# Editing an antibody Fv against an FeS cluster biogenesis domain-containing protein

The target was an FeS cluster biogenesis domain-containing protein from Lactobacillales.

Target sequence: MNITFTDQAIERLQRYELSSKKMLLDFDDGVGPFSAVGSCSLDGDYRLILVKEDLDTPDYNEKITSNLGDVFIKDHTAVQFDDEMEVRFNPRYFTMPLVSPKRVLTDNLEVLDLSKTDLNSQIDRAHDC

Starting Fv, numbered sequentially along each chain: VH: DVHLQESGPGLVKPSQSLSLTCYVTGYSITSGYYWTWIRQFPGNKLEWMGYISSSGGIYYNPSLKNRISITRDTSKNQFFLKLNSVTAEDTASYYCAAPSDYYDDYFEYWGQGTTLTVSS VL: QIVLTQSPAIMSASPGEKVTLTCSASSTVNSDYLYWYQQKPGSSPKLWIYSTSKLASGVPARFSGSGSGTSYSLTISSLEAEDGASYFCHQVLGPQDTFGGGTKLEIK

In silico complex, binder last:
Amino acid sequence: MNITFTDQAIERLQRYELSSKKMLLDFDDGVGPFSAVGSCSLDGDYRLILVKEDLDTPDYNEKITSNLGDVFIKDHTAVQFDDEMEVRFNPRYFTMPLVSPKRVLTDNLEVLDLSKTDLNSQIDRAHDC
Amino acid sequence: DVHLQESGPGLVKPSQSLSLTCYVTGYSITSGYYWTWIRQFPGNKLEWMGYISSSGGIYYNPSLKNRISITRDTSKNQFFLKLNSVTAEDTASYYCAAPSDYYDDYFEYWGQGTTLTVSS
Amino acid sequence: QIVLTQSPAIMSASPGEKVTLTCSASSTVNSDYLYWYQQKPGSSPKLWIYSTSKLASGVPARFSGSGSGTSYSLTISSLEAEDGASYFCHQVLGPQDTFGGGTKLEIK
């Protein structure tokens, strides 16, 4: 399983300063430490979660390859991803779709930066259900 | 591989709505990238109208946002254009289009087009 | 909003001639998202050049694209009779992507 960030997506992601952070590619199935309590979502959501490098994330137990370093997923959500994926840039709406040769997984991969957050509280950087 | 075919009424009266269907064969609209409507005016000018993605996300040209609706029926592998309150300025050839697997911002696959005339 | 201008609207040339078609933008566009389409009468447009200079599948090597900033061109090194068509440039930046008005290339 591999994920490639395009040059245009990398440019957009520079503001998050990824070199000092652990990347979690998340499918929010209502399970794990980052699921919002009382979420109104009927479908799972794809997110890129950024945490401190040294944070213990045992639920994110499978490593996938990327051109920006290691990315971790919850192994039981692997079926929600594809073997070859790309994070792209949509110049019409300034969004970052997650795509594969088969489909668009999400039209905009939301970035949730929790690297400076008290993880005992819920933080929702996405505003839509 | 991918084949697109437009279908519509050909003639619509001013202030009514136009409705177009794109029939997609050879590929699932839930597996492709962006399922798009583009129109070409008399005098050859092209305009991107909007798209519906394979995940169901909908995006419109802001110049049309108050009048346009793009929908789909995944069981029939079809997507639709509705344009409300038409005027003579909406007379054009209407195309459905799609990118290839790696090119979501330009269009490799085009239908044959269907001409729509808005006239009394 | 960015306006793409293609002049002249109609151009005539003979087989074997070098032909250059121009596309001028009202402000800087991203060359990664600058495209050219070929359209023959009675047919839909067909992708011809993508990302300014990359040839689409099946496009003859006599075609080339170049440009940056506000100035882009499509060149045919030695015109063939089959190259008679309309050519459109297209750019994507923001939710109102734009097409040029096209240049019709007529073969003498």
């Amino acid at each position: 399983m591999n994920i490639t960030f395009t040059d245009q997506a990398i440019e957009r992601l520079q503001r998050y300063e990824l070199s000092s952070k652990k990347m979690l590619l998340d499918f929010d199935d209502g399970v794990g430490p980052f699921s919002a309590v009382g979420s109104c979502s009927l479908d799972g959501d794809y997110r890129l979660i950024l945490v401190k490098e040294d944070l213990d994330t045992p639920d994110y137990n499978e490593k996938i390859t990327s051109n920006l370093g290691d990315v971790f997923i919850k192994d039981h959500t692997a079926v929600q991803f594809d073997d070859e994926m790309e994070v792209r840039f949509n110049p019409r709406y300034f969004t970052m779709p997650l795509v594969s040769p088969k489909r668009v997984l999400t039209d905009n991969l939301e970035v949730l930066d929790l690297s400076k957050t008290d993880l005992n509280s819920q933080i929702d950087r996405a505003h839509d259900c | 591989d991918v084949h697109l075919q437009e279908s519509g009424p050909g003639l619509v009266k001013p202030s009514q709505s136009l409705s177009l269907t794109c029939y997609v064969t050879g590929y699932s609209i839930t597996s492709g990238y962006y399922w798009t409507w583009i129109r070409q005016f008399p005098g050859n000018k092209l305009e991107w109208m909007g798209y519906i993605s394979s995940s169901g996300g909908i995006y419109y040209n802001p110049s049309l946002k108050n009048r346009i609706s793009i929908t789909r029926d995944t069981s029939k592998n079809q997507f639709f254009l509705k344009l409300n309150s038409v005027t003579a300025e909406d007379t054009a050839s209407y195309y459905c289009a799609a990118p290839s697997d790696y090119y979501d911002d330009y269009f490799e696959y085009w239908g044959q087009g269907t001409t729509l005339t808005v006239s009394s | 909003q960015i306006v793409l201008t293609q002049s002249p609207a109609i151009m005539s040339a003979s087989p074997g001639e070098k032909v250059t078609l121009t596309c001028s933008a009202s402000s800087t566009v991203n060359s990664d998202y600058l495209y050219w389409y070929q359209q023959k009468p009675g047919s839909s447009p067909k992708l011809w050049i993508y990302s300014t200079s990359k040839l689409a599948s099946g496009v003859p090597a006599r075609f080339s694209g170049s440009g940056s900033g506000t100035s882009y061109s499509l060149t045919i090194s030695s015109l063939e009779a089959e190259d008679g068509a309309s050519y459109f440039c297209h750019q994507v930046l923001g939710p109102q992507d734009t097409f040029g008005g096209g240049t019709k290339l007529e073969i003498k």

All structures and changes in binding described here were predicted, not measured.

## Trial 1: VH Y51F/P99E/D105F

Binding-wise, this variant was predicted to be impaired. It removed a hydroxyl in CDR-H2 and, in CDR-H3, replaced a proline with an acid and an acid with a ring. Neither it nor the starting design docked reliably, so contacts could not explain the loss. The start remained the incumbent.

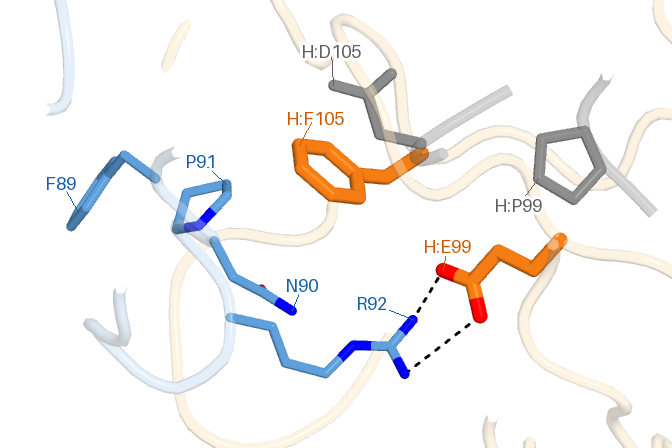
VH D105F and P99E near target F89, N90, P91 and R92, with old side chains gray, new ones orange and target residues blue. These views use one predicted model apiece and draw its polar contacts as dashes; some don't hold up in repeat predictions, and the text doesn't count them.

## Trial 2: VH Y51F, VL D32H/L93H

The predicted binding call was a gain, and a credible pose emerged. VH F51 rested against target Y93. VL H32, in CDR-L1, packed against and hydrogen-bonded to target Q8, while VL H93, in CDR-L3, met target F94. Histidine offers both a flat face and polar nitrogens, which may have suited these partners. All three edits were carried forward.

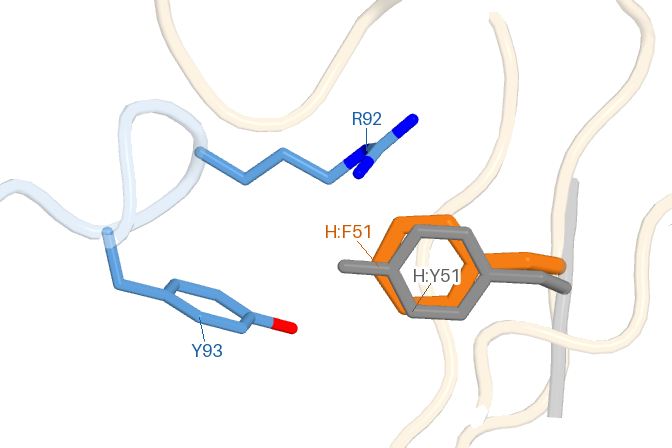
VH Y51F near target R92 and Y93, with the old binder laid onto the new pose.

## Trial 3: VH G57D/Y102S/D104E

The modelled affinity came out ahead of the incumbent's. VH S102 kept a backbone hydrogen bond to target R88 but gave up the tyrosine's packing on target V99 and V104. VH D57 only grazed target Y93, and VH E104, like the aspartate before it, only grazed R88.

Elsewhere, VH P99 settled against target R92 and the VH D101 backbone bonded to target N90, so the benefit may have come from reseating CDR-H3. This variant became the incumbent.

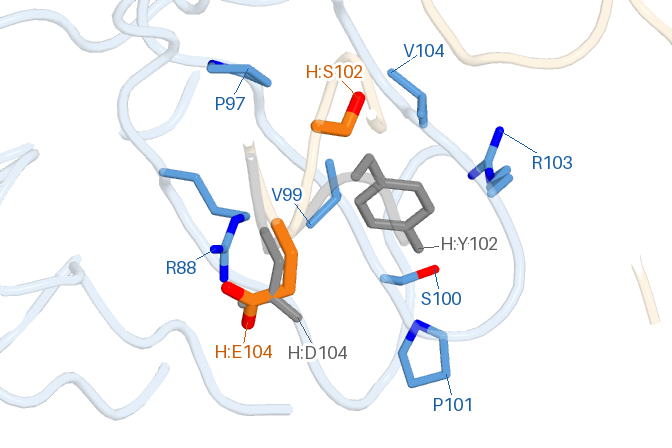
VH Y102S and D104E near target R88, V99 and V104.

## Trial 4: VH Y103N/F107M, VL G94N

The binder's predicted hold was much weaker, and the pose became uncertain. VH Y103 had packed on target R88 and V99 and hydrogen-bonded to R88 and the S100 backbone; asparagine lacks its reach and surface. VL G94 had bonded backbone to backbone with target P91, an approach that a side chain might hinder. VH F107 had only brushed target R92. The edits were dropped.

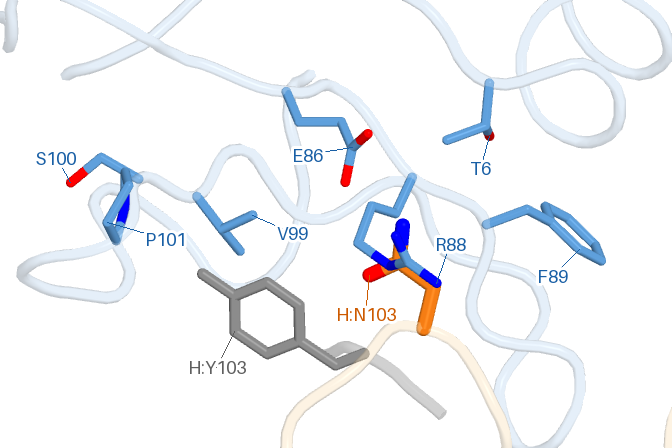
VH Y103N near target T6, E86 and R88, with the variant laid onto the earlier design's pose.

## Trial 5: VH P99E/E104D/D105F

Predicted binding was greatly improved. VH E99 formed a salt bridge with target R92, where proline had only packed. VH F105 gave up the aspartate's salt bridge and backbone bond to R92 and lay against target N90 and P91. In effect, the charge pairing moved, freeing position 105 for a ring. The restored VH D104 made no lasting contact.

Nearby, VH F51 shifted from target Y93 to R92, VH S102 hydrogen-bonded to target R88, and VH Y103 reached target T6. P99E and D105F had been part of the loss in trial 1, so their value probably depended on the surrounding residues. This variant became the incumbent.

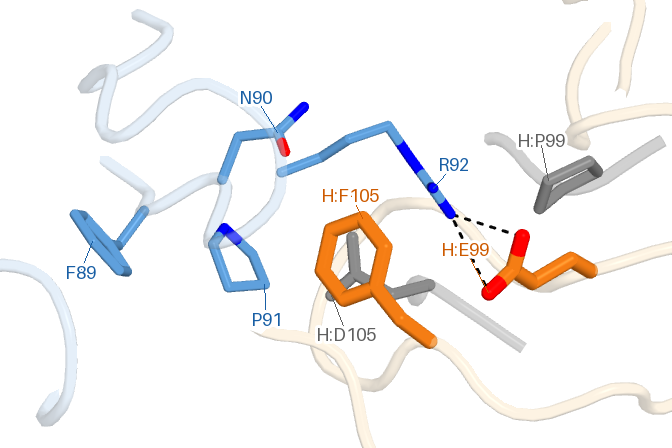
VH D105F and P99E beside target F89, N90, P91 and R92.

## Trial 6: VH Y34R/Y103K, VL Y33G

The computed call was a large loss, with no dependable pose. VH Y34, in CDR-H1, had bonded to target N90 and packed on R92. VH Y103 had covered target T6, E86 and R88, bonding to the latter two, and VL Y33 had covered target Q8, F89 and P91. The edits removed these rings and probably put positive charges beside target arginines. The incumbent stayed.

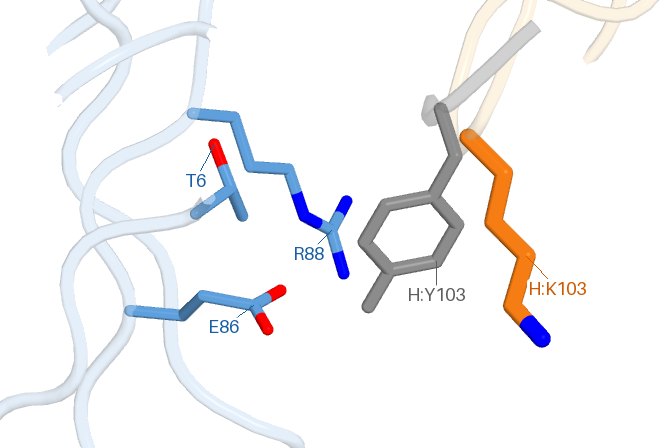
VH Y103K near target T6, E86 and R88, with the variant laid onto the earlier design's pose.

## Trial 7: VH Y34F/Y103F, VL Y33F

Predicted affinity came out far behind the incumbent's, although only hydroxyls had been removed. VL F33 kept the tyrosine's packing partners, but VH F34 lost the bond to target N90, and VH F103 lost those to target E86 and R88. The two VH hydroxyls were therefore the likelier cause, though neither was tested alone. Nothing was kept.

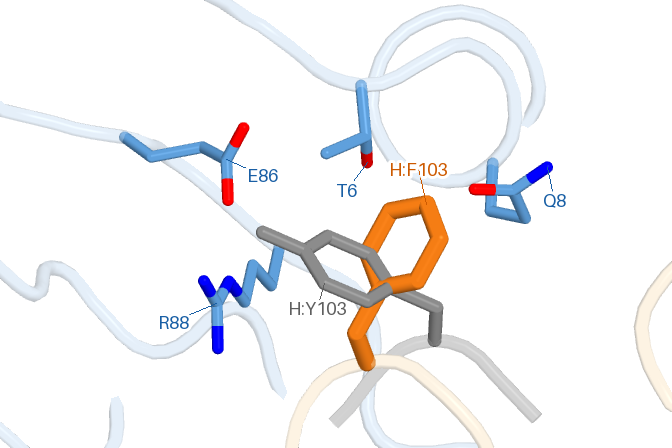
VH Y103F near target T6, Q8, E86 and R88.

## Trial 8: VH S102Q, VL H32F/Y33R

The modelled hold was much weaker, and no clear pose remained. VH S102 had bonded to target R88, and glutamine may have been too long to do the same. In VL, H32F removed polar atoms beside target Q8, while Y33R put a charge where a ring had met target F89 and P91. The edits were discarded.

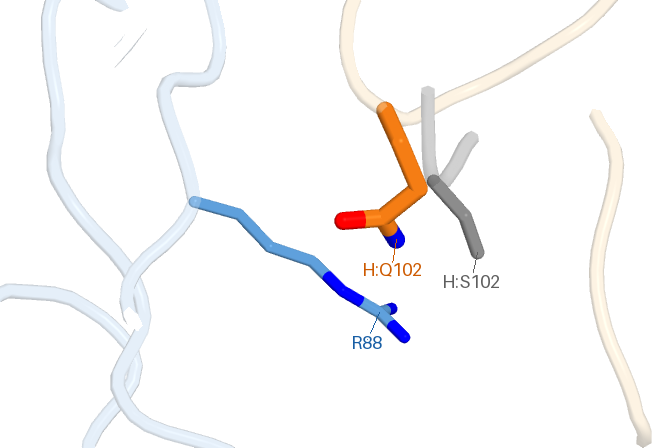
VH S102Q near target R88.

## Trial 9: VH E99F/S102R/Y103R

Binding was predicted to be severely impaired, and docking was unreliable. E99F removed the acid paired with target R92, and arginines replaced two residues that had bonded to target R88. Charge repulsion was a plausible contributor. The incumbent stood.

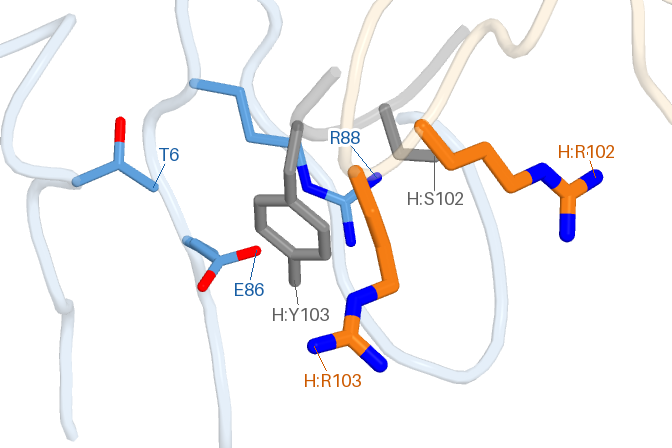
VH Y103R and S102R near target T6, E86 and R88, with the variant laid onto the earlier design's pose.

## Trial 10: VH F51Y/S102I, VL H32D

The predicted call was a large loss. The two reversions looked harmless: VH Y51 still packed on target R92 and added a bond to Y93, and VL D32 bonded to target Q8. However, VH I102 held target R88 only through its backbone, and VH Y103 lost its bond to that arginine. A loosened grip on R88 may have outweighed the new bonds. The edits were dropped.

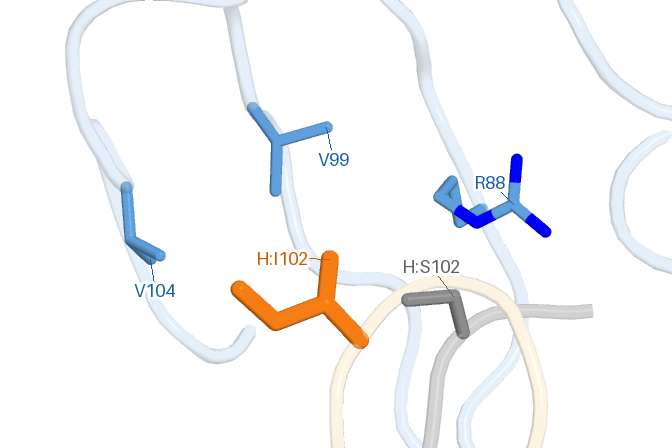
VH S102I near target R88, V99 and V104.

## Trial 11: VH S102D, VL Y33W/V92L

Computed affinity came out behind the incumbent's. VH D102 turned the hydrogen bond with target R88 into a salt bridge, VL W33 kept the tyrosine's partners, and VL L92 extended from target P91 to R92. VL N30 switched its bond from target Q8 to E11. These contacts did not explain the loss, and the incumbent stayed.

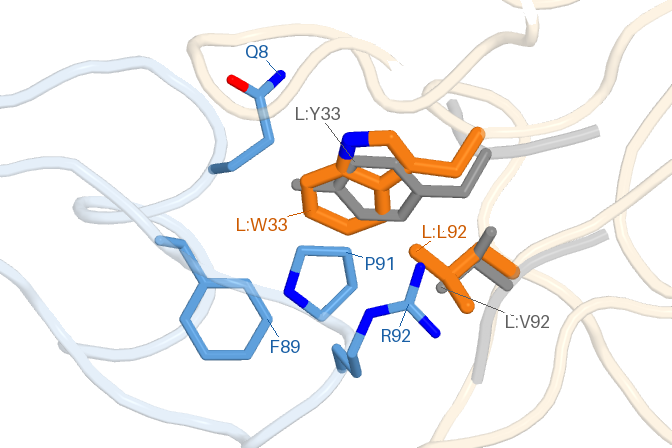
VL Y33W and V92L near target Q8, F89, P91 and R92.

## Trial 12: VH Y34F, VL H32R/G94S

The predicted hold was far weaker, with the pose unresolved. VH Y34F again removed the hydroxyl serving target N90, VL H32R replaced the ring against target Q8, and VL G94S added bulk at the backbone contact with target P91. Any of these could have been responsible, and none was kept.

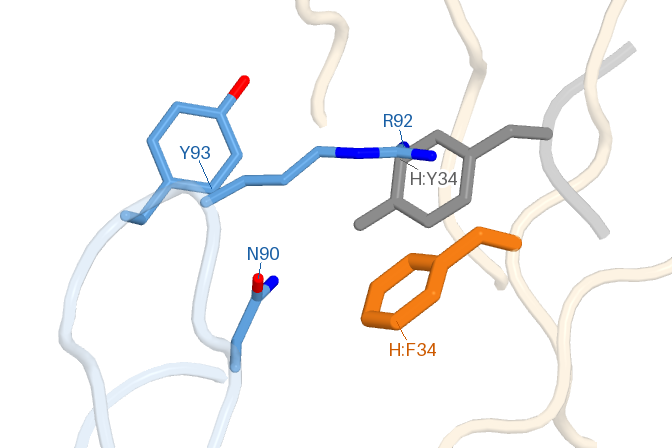
VH Y34F near target N90, R92 and Y93.

## Trial 13: VH F51R/Y103R, VL Y33H

Modelled binding was badly impaired, and the variant had no trustworthy pose. Arginines replaced the VH rings that had packed on target R92 and R88, probably setting like charges together. VL H33 offered a smaller, more polar ring for target F89 and P91. The incumbent stood.

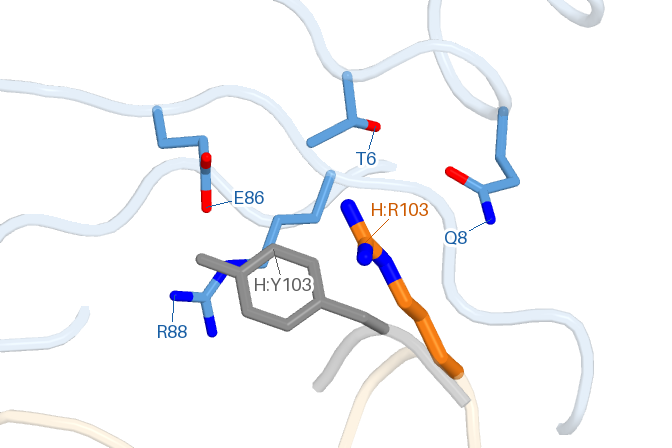
VH Y103R near target T6, Q8, E86 and R88.

## Trial 14: VH Y103F/F105Y, VL G94H

The computed call was a large loss, again without a reliable pose. VH Y103F removed the hydroxyl near target E86 and R88. VH F105Y and VL G94H both enlarged residues touching target P91, perhaps crowding it. The edits were discarded.

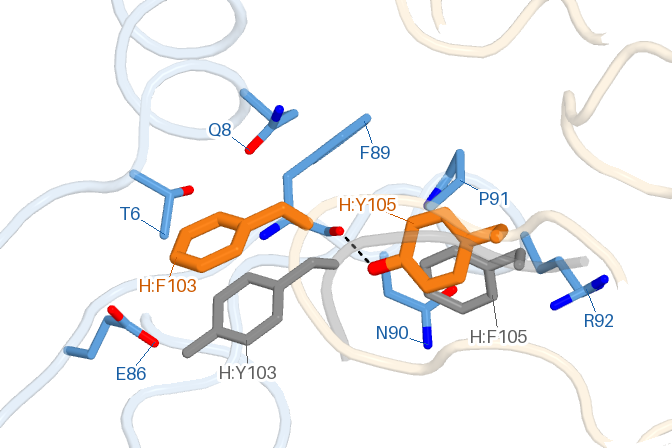
VH Y103F and F105Y near target E86, R88, N90 and P91.

## Trial 15: VH Y34I/E99I/S102Y

Predicted affinity came out behind the incumbent's. VH I34 and I99 only skimmed target R92, and the bond to target N90 and the salt bridge they had replaced were gone. VH Y102 packed on target P97, V104 and D107 and bonded to D107, but VH Y103 left target T6 and E86. The new surface apparently did not repay the lost polar contacts, and the incumbent stayed.

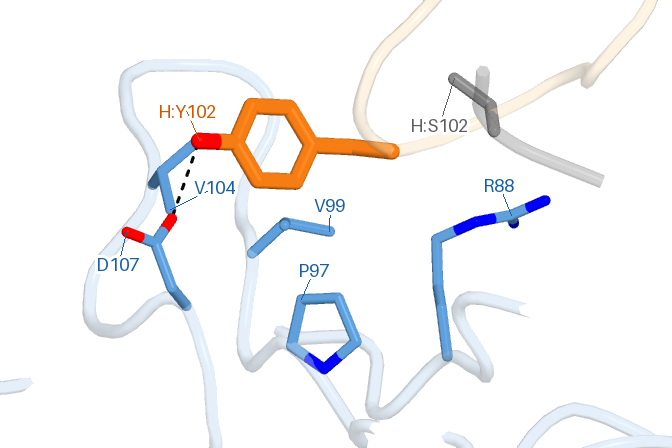
VH S102Y near target R88, P97, V104 and D107.

## The final design

The best design came from trial 5 and carried VH Y51F/G57D/P99E/Y102S/D105F and VL D32H/L93H. It had a confidently modelled interface and was predicted to bind far better than the start.

Final sequence: VH: DVHLQESGPGLVKPSQSLSLTCYVTGYSITSGYYWTWIRQFPGNKLEWMGFISSSGDIYYNPSLKNRISITRDTSKNQFFLKLNSVTAEDTASYYCAAESDSYDFYFEYWGQGTTLTVSS VL: QIVLTQSPAIMSASPGEKVTLTCSASSTVNSHYLYWYQQKPGSSPKLWIYSTSKLASGVPARFSGSGSGTSYSLTISSLEAEDGASYFCHQVHGPQDTFGGGTKLEIK

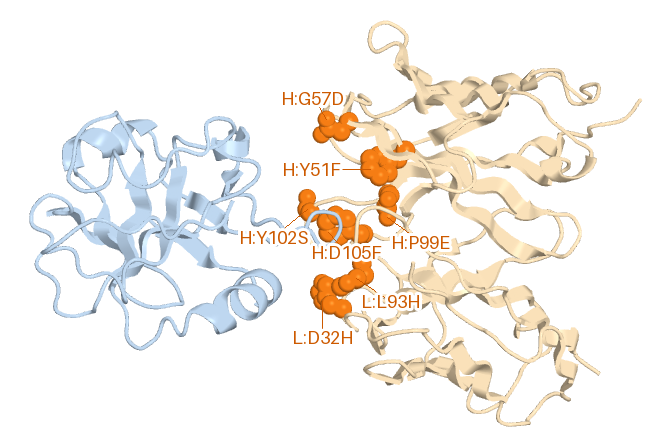
The whole final complex, with the target pale blue, the binder pale orange and side chains that differ from the start as orange spheres.

## What this target wants from a binder

The predictions favored a grip on the target loop from R88 to F94, though grouped edits left each position's share uncertain. Target R92 was best served by acids at VH 99 and VL 97, with VH Y34 and F51 packed against it. Tyrosines at VH 34 and 103 supplied hydrogen bonds to target N90, E86 and R88, and a small serine at VH 102 also held R88.

Around target P91, the models favored phenylalanine at VH 105, tyrosine at VL 33, valine at VL 92 and glycine at VL 94. Histidines at VL 32 and 93 covered target Q8 and F94.

The predictions argued against positive charges near target R88 or R92, removing the hydroxyls of VH Y34 and Y103, and enlarging VH S102 or VL G94.